# Editing a minibinder against Herpetosiphon phosphoribosyltransferase

The target is a phosphoribosyltransferase from Herpetosiphon: MINRLWNSLLDLVYPPRCYSCGKAGTQFCPACFAECIPLTPPQRPQPLAANSPLERALGIYPFQGSLRAAIHAFKYQNAHPLAQILAPLLFDFCAWNDVVLMPVPLHGVRKRERGYNQAELLARHLAKAWQLPLSTDLQRVRATEHQVGQQAQARASNVAGAFAWRGQQPAPNHVLLIDDVLTTGSTFEACASALIAAGSTAVEGLALAKAVIKPAPPLDSPE

The starting minibinder is: MPKFKSAREELEFILKLLRENGGSPYIIMVIEQTLESDDPKLIRAVLNNLKLIGYRRYYFRRR

The predicted pose of the binder on its target:
Amino acid sequence: MINRLWNSLLDLVYPPRCYSCGKAGTQFCPACFAECIPLTPPQRPQPLAANSPLERALGIYPFQGSLRAAIHAFKYQNAHPLAQILAPLLFDFCAWNDVVLMPVPLHGVRKRERGYNQAELLARHLAKAWQLPLSTDLQRVRATEHQVGQQAQARASNVAGAFAWRGQQPAPNHVLLIDDVLTTGSTFEACASALIAAGSTAVEGLALAKAVIKPAPPLDSPE
Amino acid sequence: MPKFKSAREELEFILKLLRENGGSPYIIMVIEQTLESDDPKLIRAVLNNLKLIGYRRYYFRRR
């Protein structure tokens, strides 16, 4: 109680600054918010291989501009309050009504470095807004912590077998995985494989932002 | 839905609905700061973005 009053007074002297542009008065200012324009519906799905364990993976916003800066602060600058700012960007994009939300788990080392799992904070806000259940029982299994070669191989994007269901009951039938950024979808696929092995029948992924690739050259291009 | 004479009027209407319906505190603050700026370009940009992201989640109950 006293700390909340004191923090309010400190904000009058040391106002919060926008994590994107530095403007005083807010952690993500209106101009930077207005830059966050969702992808059109055809651009949201990530292409997946035919044998992918995922039903689909979606990213709602392009990973660029002010949103890229805000996500970077969310990951690396102890910007816990950004969860309640960024999660509402997803609120109106719910297409699910009988899924269990699950954050993509963060490895214990990285969680200690950040102090939180950003995907978990997003998922908790979405679960409240969408009135859907949440589980955090999908966990990242530590590679043997003593193998330096294993860590180097994980940097080479070998995420197979990195996740395990640790719930007391079989994994829910239909799961929506939550993460902040979608690139290739390999992390979602590894999570999905673990969930299917544990009893899930359908797994989808949803990320706040998606890495956007440039269009392929025209077919008549020499390349 | 009401017709509005300006982007400012439309944003003020959205603010009223959000306050009355328990809307996101962050979105309420964004609109408040936008209106306080009295910057027509910012008012238009924020209004347009709210329309794109579907602000109705913020003042209508979902079923």

Every effect on binding described here comes from computed structures, not from measurement.

## Helices 2, 3 and 4 of the binder

With the starting design as the template, what do Tyr26Met and Val30Ser do in helix 2? The predicted effect is strongly negative. In the template, Tyr26 hydrogen-bonds to the backbone of target Phe28 and rests against target Phe28, Phe33 and Ile85, while Val30 meets target Pro30 and Phe33. The variant cannot be placed reliably, perhaps because it offers this hydrophobic patch less nonpolar surface.

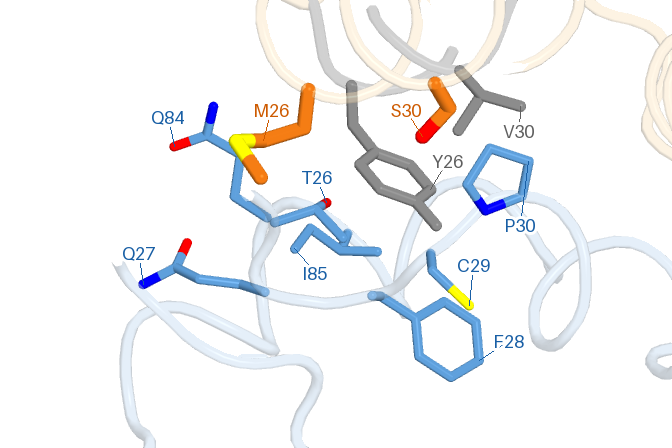
Tyr26Met and Val30Ser near target Phe28, Pro30 and Ile85, with old side chains gray, new ones orange and target residues blue. These views use one predicted model apiece and draw its polar contacts as dashes; the text goes by what most predictions agree on, which may be fewer bonds.

What about Asn49Phe in helix 3 with Arg57Asp in helix 4? This pair also has a strongly negative predicted effect, and its position on the target is uncertain. Asn49 hydrogen-bonds to the target backbone at Phe33 and Cys36, which a phenyl ring cannot do. Arg57 lies against target Phe91 and Asp92, where an aspartate might be repelled.

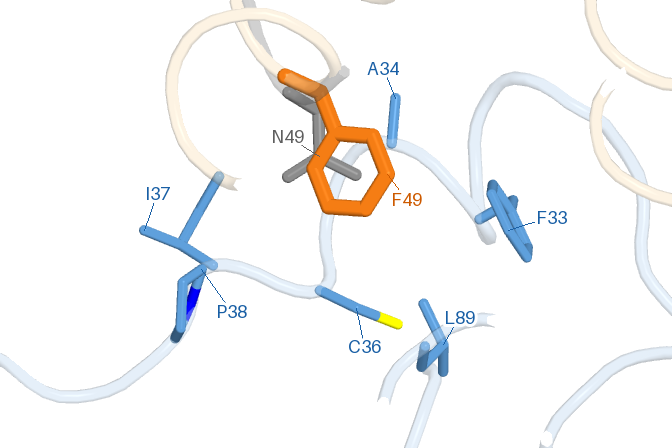
Asn49Phe beside target Phe33, Ala34 and Cys36.

How does Met29Val in helix 2 fare with the loop edit Gly54Tyr? The prediction is negative. Val29 loses methionine's contact with target Thr26. Tyr54 gains packing and a backbone hydrogen bond at target Pro88, but binder Tyr58 leaves target Phe91, so the new contacts may come at the expense of existing ones.

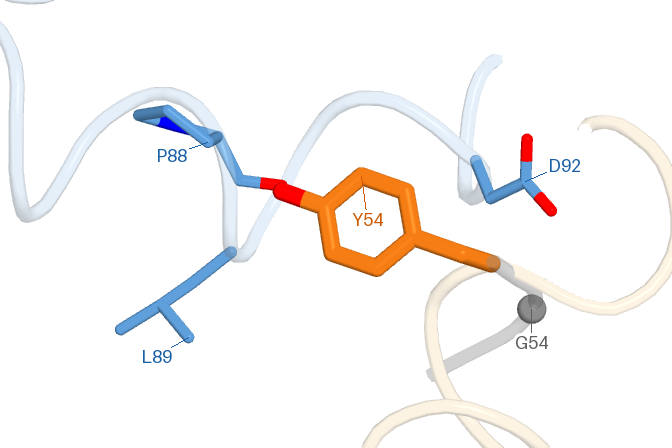
Gly54Tyr with target Pro88, Leu89 and Asp92.

What follows from Leu42Tyr and Leu52Thr, both in helix 3? A large negative effect is predicted. Leu42 normally covers target Pro30 and Ala31, and Leu52 covers Ile37 and Pro38 in a target loop. No dependable complex emerges, but a bulky ring or a short polar side chain could fit these nonpolar spots poorly.

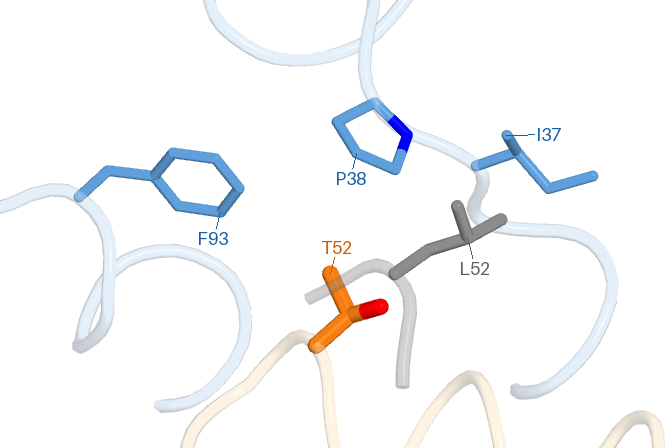
Leu52Thr near target Ile37, Pro38 and Phe93.

What happens when Tyr26His in helix 2 accompanies Tyr55Val in helix 4? The predicted effect is sharply negative. His26 still touches target Ile85 but loses target Phe28 and Phe33, while neither residue at binder position 55 makes a lasting contact. Other contacts shift too, so the cause cannot be assigned to either edit.

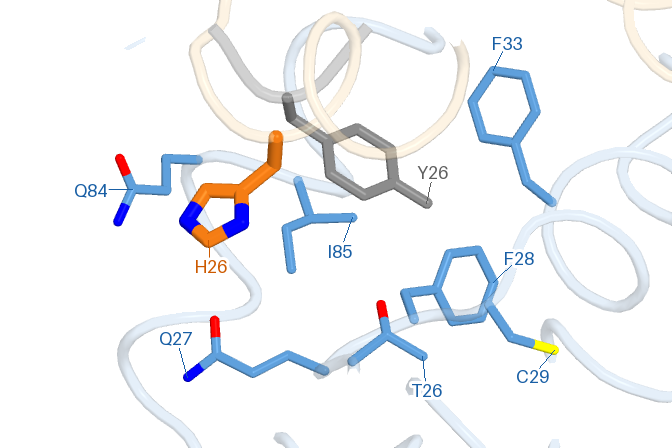
Tyr26His among target Phe28, Phe33 and Ile85.

How does helix 3 respond to Leu42Glu and Ile53Gly? The computed effect is strongly negative, with no trustworthy placement. Glutamate brings a charge to where leucine meets target Pro30 and Ala31. Glycine removes a side chain that touches target Phe33, and may also loosen the helix.

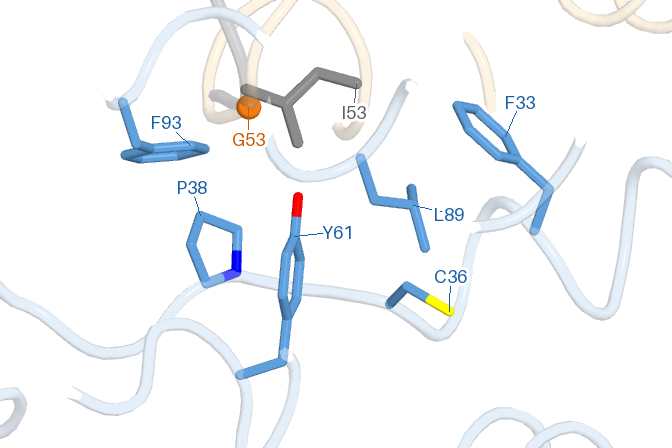
Ile53Gly with target Phe33, Pro38 and Tyr61.

What comes of Leu42Met in helix 3 with Tyr58Phe in helix 4? Their predicted effect is strongly negative. Met42 keeps target Ala31 but loses Pro30. Tyr58 hydrogen-bonds to the backbone of target Pro88 and lies against Pro88 and Phe91, whereas Phe58 only grazes target Asp92. The hydroxyl may hold the ring in place, though this pair does not isolate it.

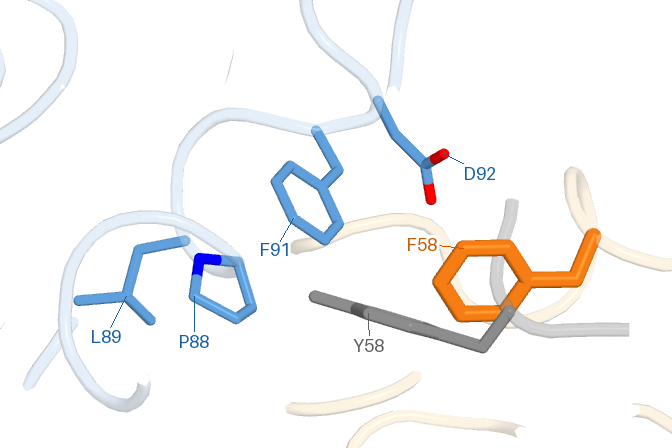
Tyr58Phe beside target Pro88, Phe91 and Asp92.

## Around target Phe33 and the adjoining loop

What do Glu20Asp in helix 1 and Asn49His in helix 3 bring? The predicted effect is positive, and both edits enter the template. His49 preserves asparagine's hydrogen bonds to the backbone of target Phe33 and Cys36, while binder position 20 has no regular partner before or after. Binder Ile27 gains target Pro88, but binder Ile53 and Arg57 lose target Phe33 and Phe91, respectively. These contacts do not clearly explain the gain.

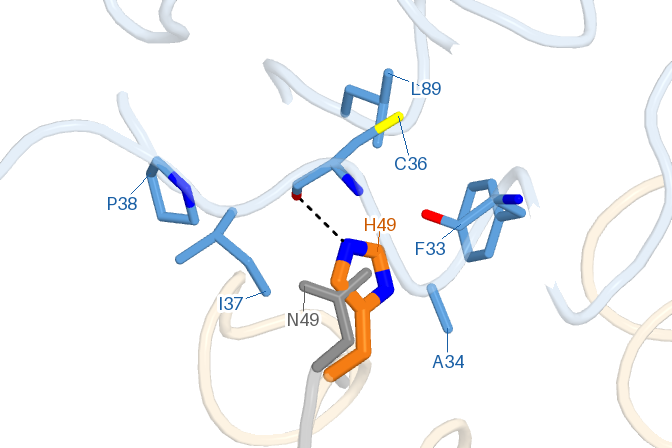
Asn49His near target Phe33, Ala34 and Cys36.

How does this template take Val30Ile in helix 2 and Arg63Leu at the binder's tail? The effect is predicted to be negative. Val30 here touches target Pro30, and isoleucine adds target Phe33, while the tail residue makes no stable contact in either form. The contacts leave the decline unexplained.

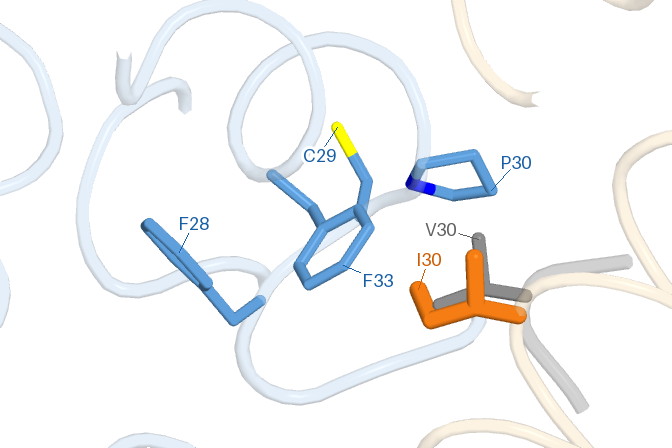
Val30Ile with target Pro30 and Phe33.

And Ile27Leu in helix 2 with Tyr55Gly in helix 4? The prediction is strongly negative. Leu27 retains isoleucine's partners, target Phe33 and Pro88. Tyr55 leans on target Phe91 in this template, while Gly55 merely brushes target Asp92. Lost packing or a more flexible helix could contribute.

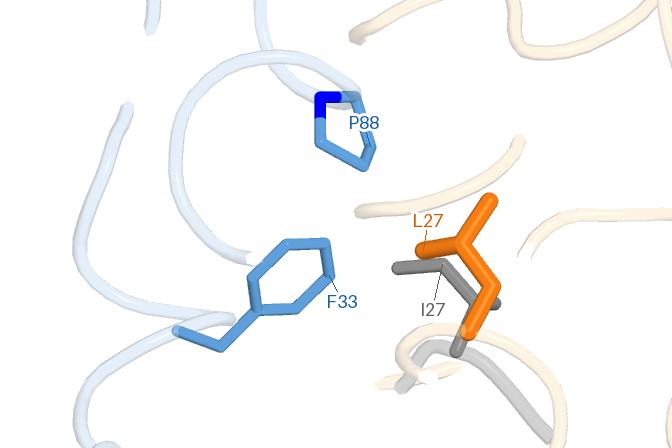
Ile27Leu near target Phe33 and Pro88.

What results from Leu52Phe in helix 3 and Arg63Asp in the tail? A large negative effect is computed, and the binding arrangement is unresolved. Arg63 has no consistent target partner, whereas Leu52 fits against target Ile37 and Pro38. A rigid ring may suit that spot poorly, although the charge reversal could also matter.

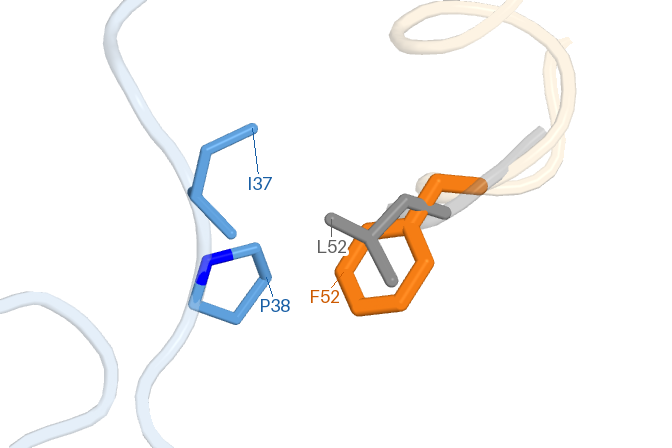
Leu52Phe beside target Ile37 and Pro38.

What if helix 3 carries Leu42Met and Ile53Ala? The predicted effect is negative. Met42 again loses target Pro30, and Ala53 touches target Phe93 in place of Pro38. Some contacts appear elsewhere, but binder Val46, His49 and Leu52 each lose a partner, suggesting that the helix sits differently.

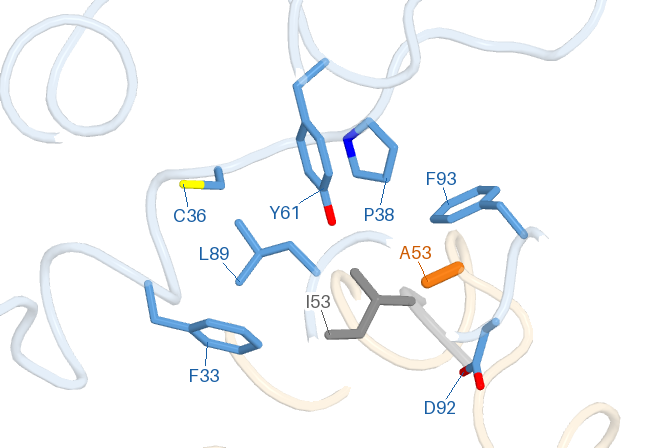
Ile53Ala with target Pro38, Tyr61 and Phe93.

How do Val30Lys in helix 2 and Leu50Met in helix 3 fare? Their predicted effect is strongly negative. Val30 and Leu50 normally meet Pro30 and Phe33, respectively, on a target helix. The variant finds no reliable position, plausibly because lysine's charge is costly to bury there, though methionine may contribute.

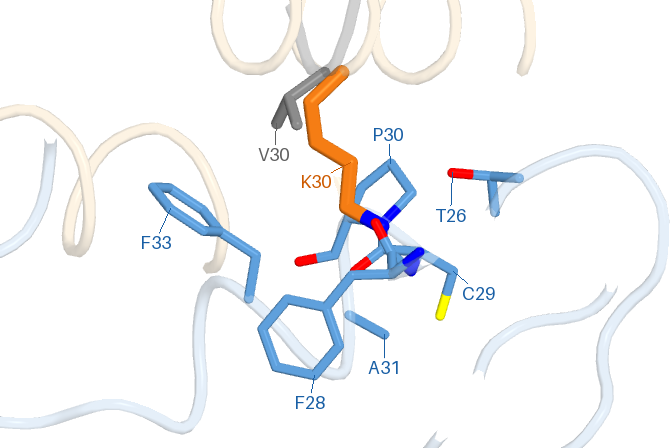
Val30Lys, overlaid on the template's pose, near target Pro30 and Phe33.

What about Thr34Phe in helix 2 with His49Val in helix 3? Again the prediction is strongly negative, with an uncertain complex. Thr34 only skims target Pro30, and a large ring could crowd that area. Valine's side chain cannot replace histidine's hydrogen bonds to the target backbone at Phe33 and Cys36.

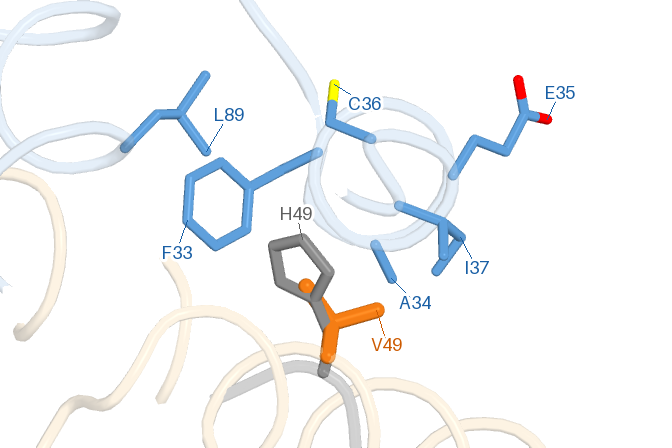
His49Val, overlaid on the template's pose, beside target Phe33, Ala34 and Cys36.

## Near target Ala34, Pro38 and Pro88

What does Tyr26His in helix 2 do alongside His49Thr in helix 3? The predicted effect is positive, and this variant becomes the template. Thr49 stays against target Phe33 and Ala34, now hydrogen-bonding to the backbone of Ala34. His26 gives up target Phe28 and Phe33, keeps Ile85 and adds Gln84. Binder Gln33 gains a hydrogen bond to target Thr26 and contact with Pro30, while binder Val46 reaches target Phe33. Since Tyr26His also appears in an earlier, strongly negative pair, its value may depend on the surrounding residues.

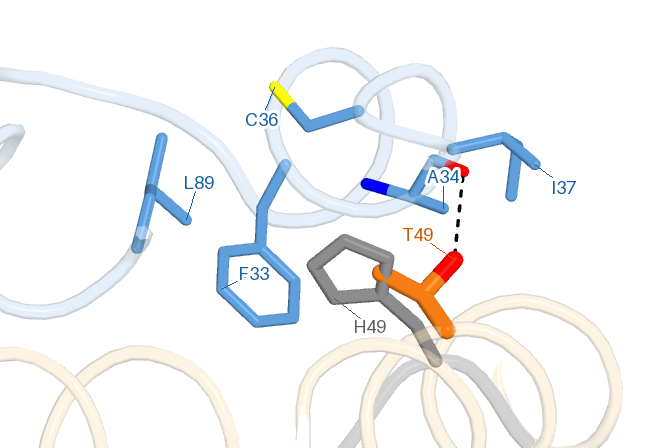
His49Thr with target Phe33, Ala34 and Cys36.

How does the loop edit Ser24Pro combine with Tyr55Val in helix 4? A positive effect is predicted, and both join the template. Proline keeps serine's contact with target Pro88 and may stiffen the loop, while Val55 loses a backbone hydrogen bond to target Asp92. Binder His26 and Tyr58 gain hydrogen bonds to the backbones of target Phe28 and Ala129, respectively, possibly outweighing losses elsewhere. His26 and Val55, unfavorable together in the starting design, are thus accommodated alongside binder Asp20, Pro24 and Thr49.

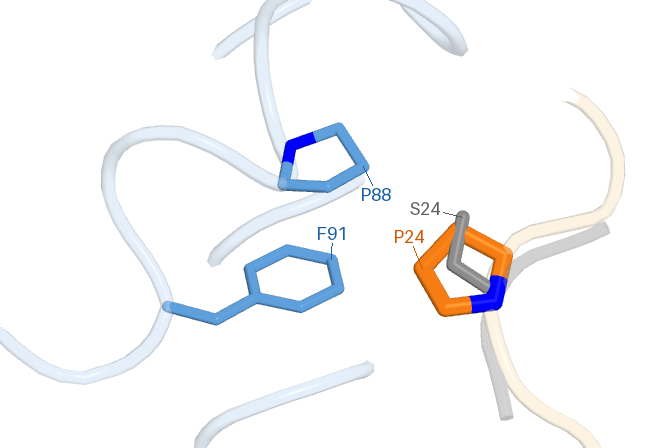
Ser24Pro near target Pro88 and Phe91.

What do Ala45Leu and Ile53Glu do in helix 3? The predicted effect is strongly negative, so the template stands. Ala45 makes only slight contact with target Ala34, while Ile53 now nestles among target Phe33, Pro38 and Tyr61. The variant has no dependable placement, perhaps because glutamate is poorly suited to that hydrophobic site or leucine adds too much bulk.

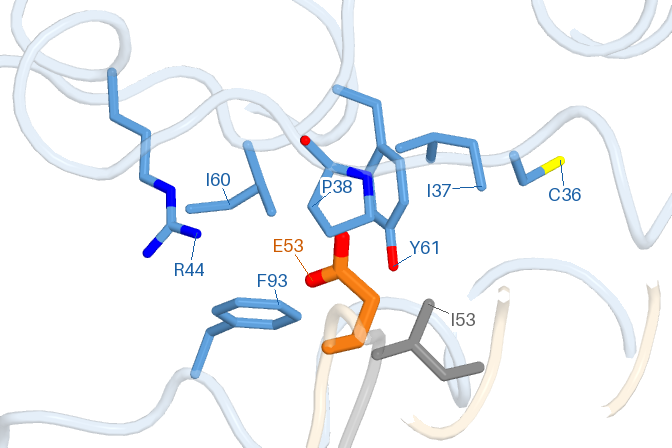
Ile53Glu, overlaid on the template's pose, near target Pro38, Tyr61 and Phe93.

## The whole interface

The best design carries Glu20Asp, Ser24Pro, Tyr26His, Asn49Thr and Tyr55Val, with a strongly positive predicted effect relative to the start: MPKFKSAREELEFILKLLRDNGGPPHIIMVIEQTLESDDPKLIRAVLNTLKLIGVRRYYFRRR

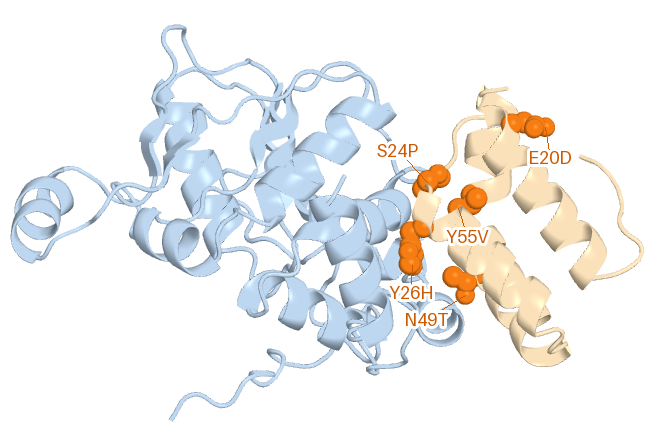
The final complex, with the target pale blue, the binder pale orange and side chains that differ from the start as orange spheres.

The predictions favor a binder that covers the target's Pro30 and Phe33 patch with aliphatic side chains, here Ile27, Val30, Leu42, Val46 and Leu50. Binder Leu52 and Ile53 extend that cover over target Ile37, Pro38 and Tyr61, and binder Pro24 rests on target Pro88.

They also favor side chains that can both pack and hydrogen-bond to the target backbone: tyrosine or, in a suitable context, histidine at binder position 26, a polar residue such as threonine or histidine at 49, and tyrosine at 58. In the best model, binder Arg57 and Arg61 form salt bridges with target Asp92.

Because every variant pairs two edits, cautions about single positions remain inferences. The predictions argue against charge at binder positions 30, 42 and 53, an acid at 57, glycine within helices 3 and 4, reshaping the leucines at 42 and 52, and side chains that cannot hydrogen-bond at 49 and 58.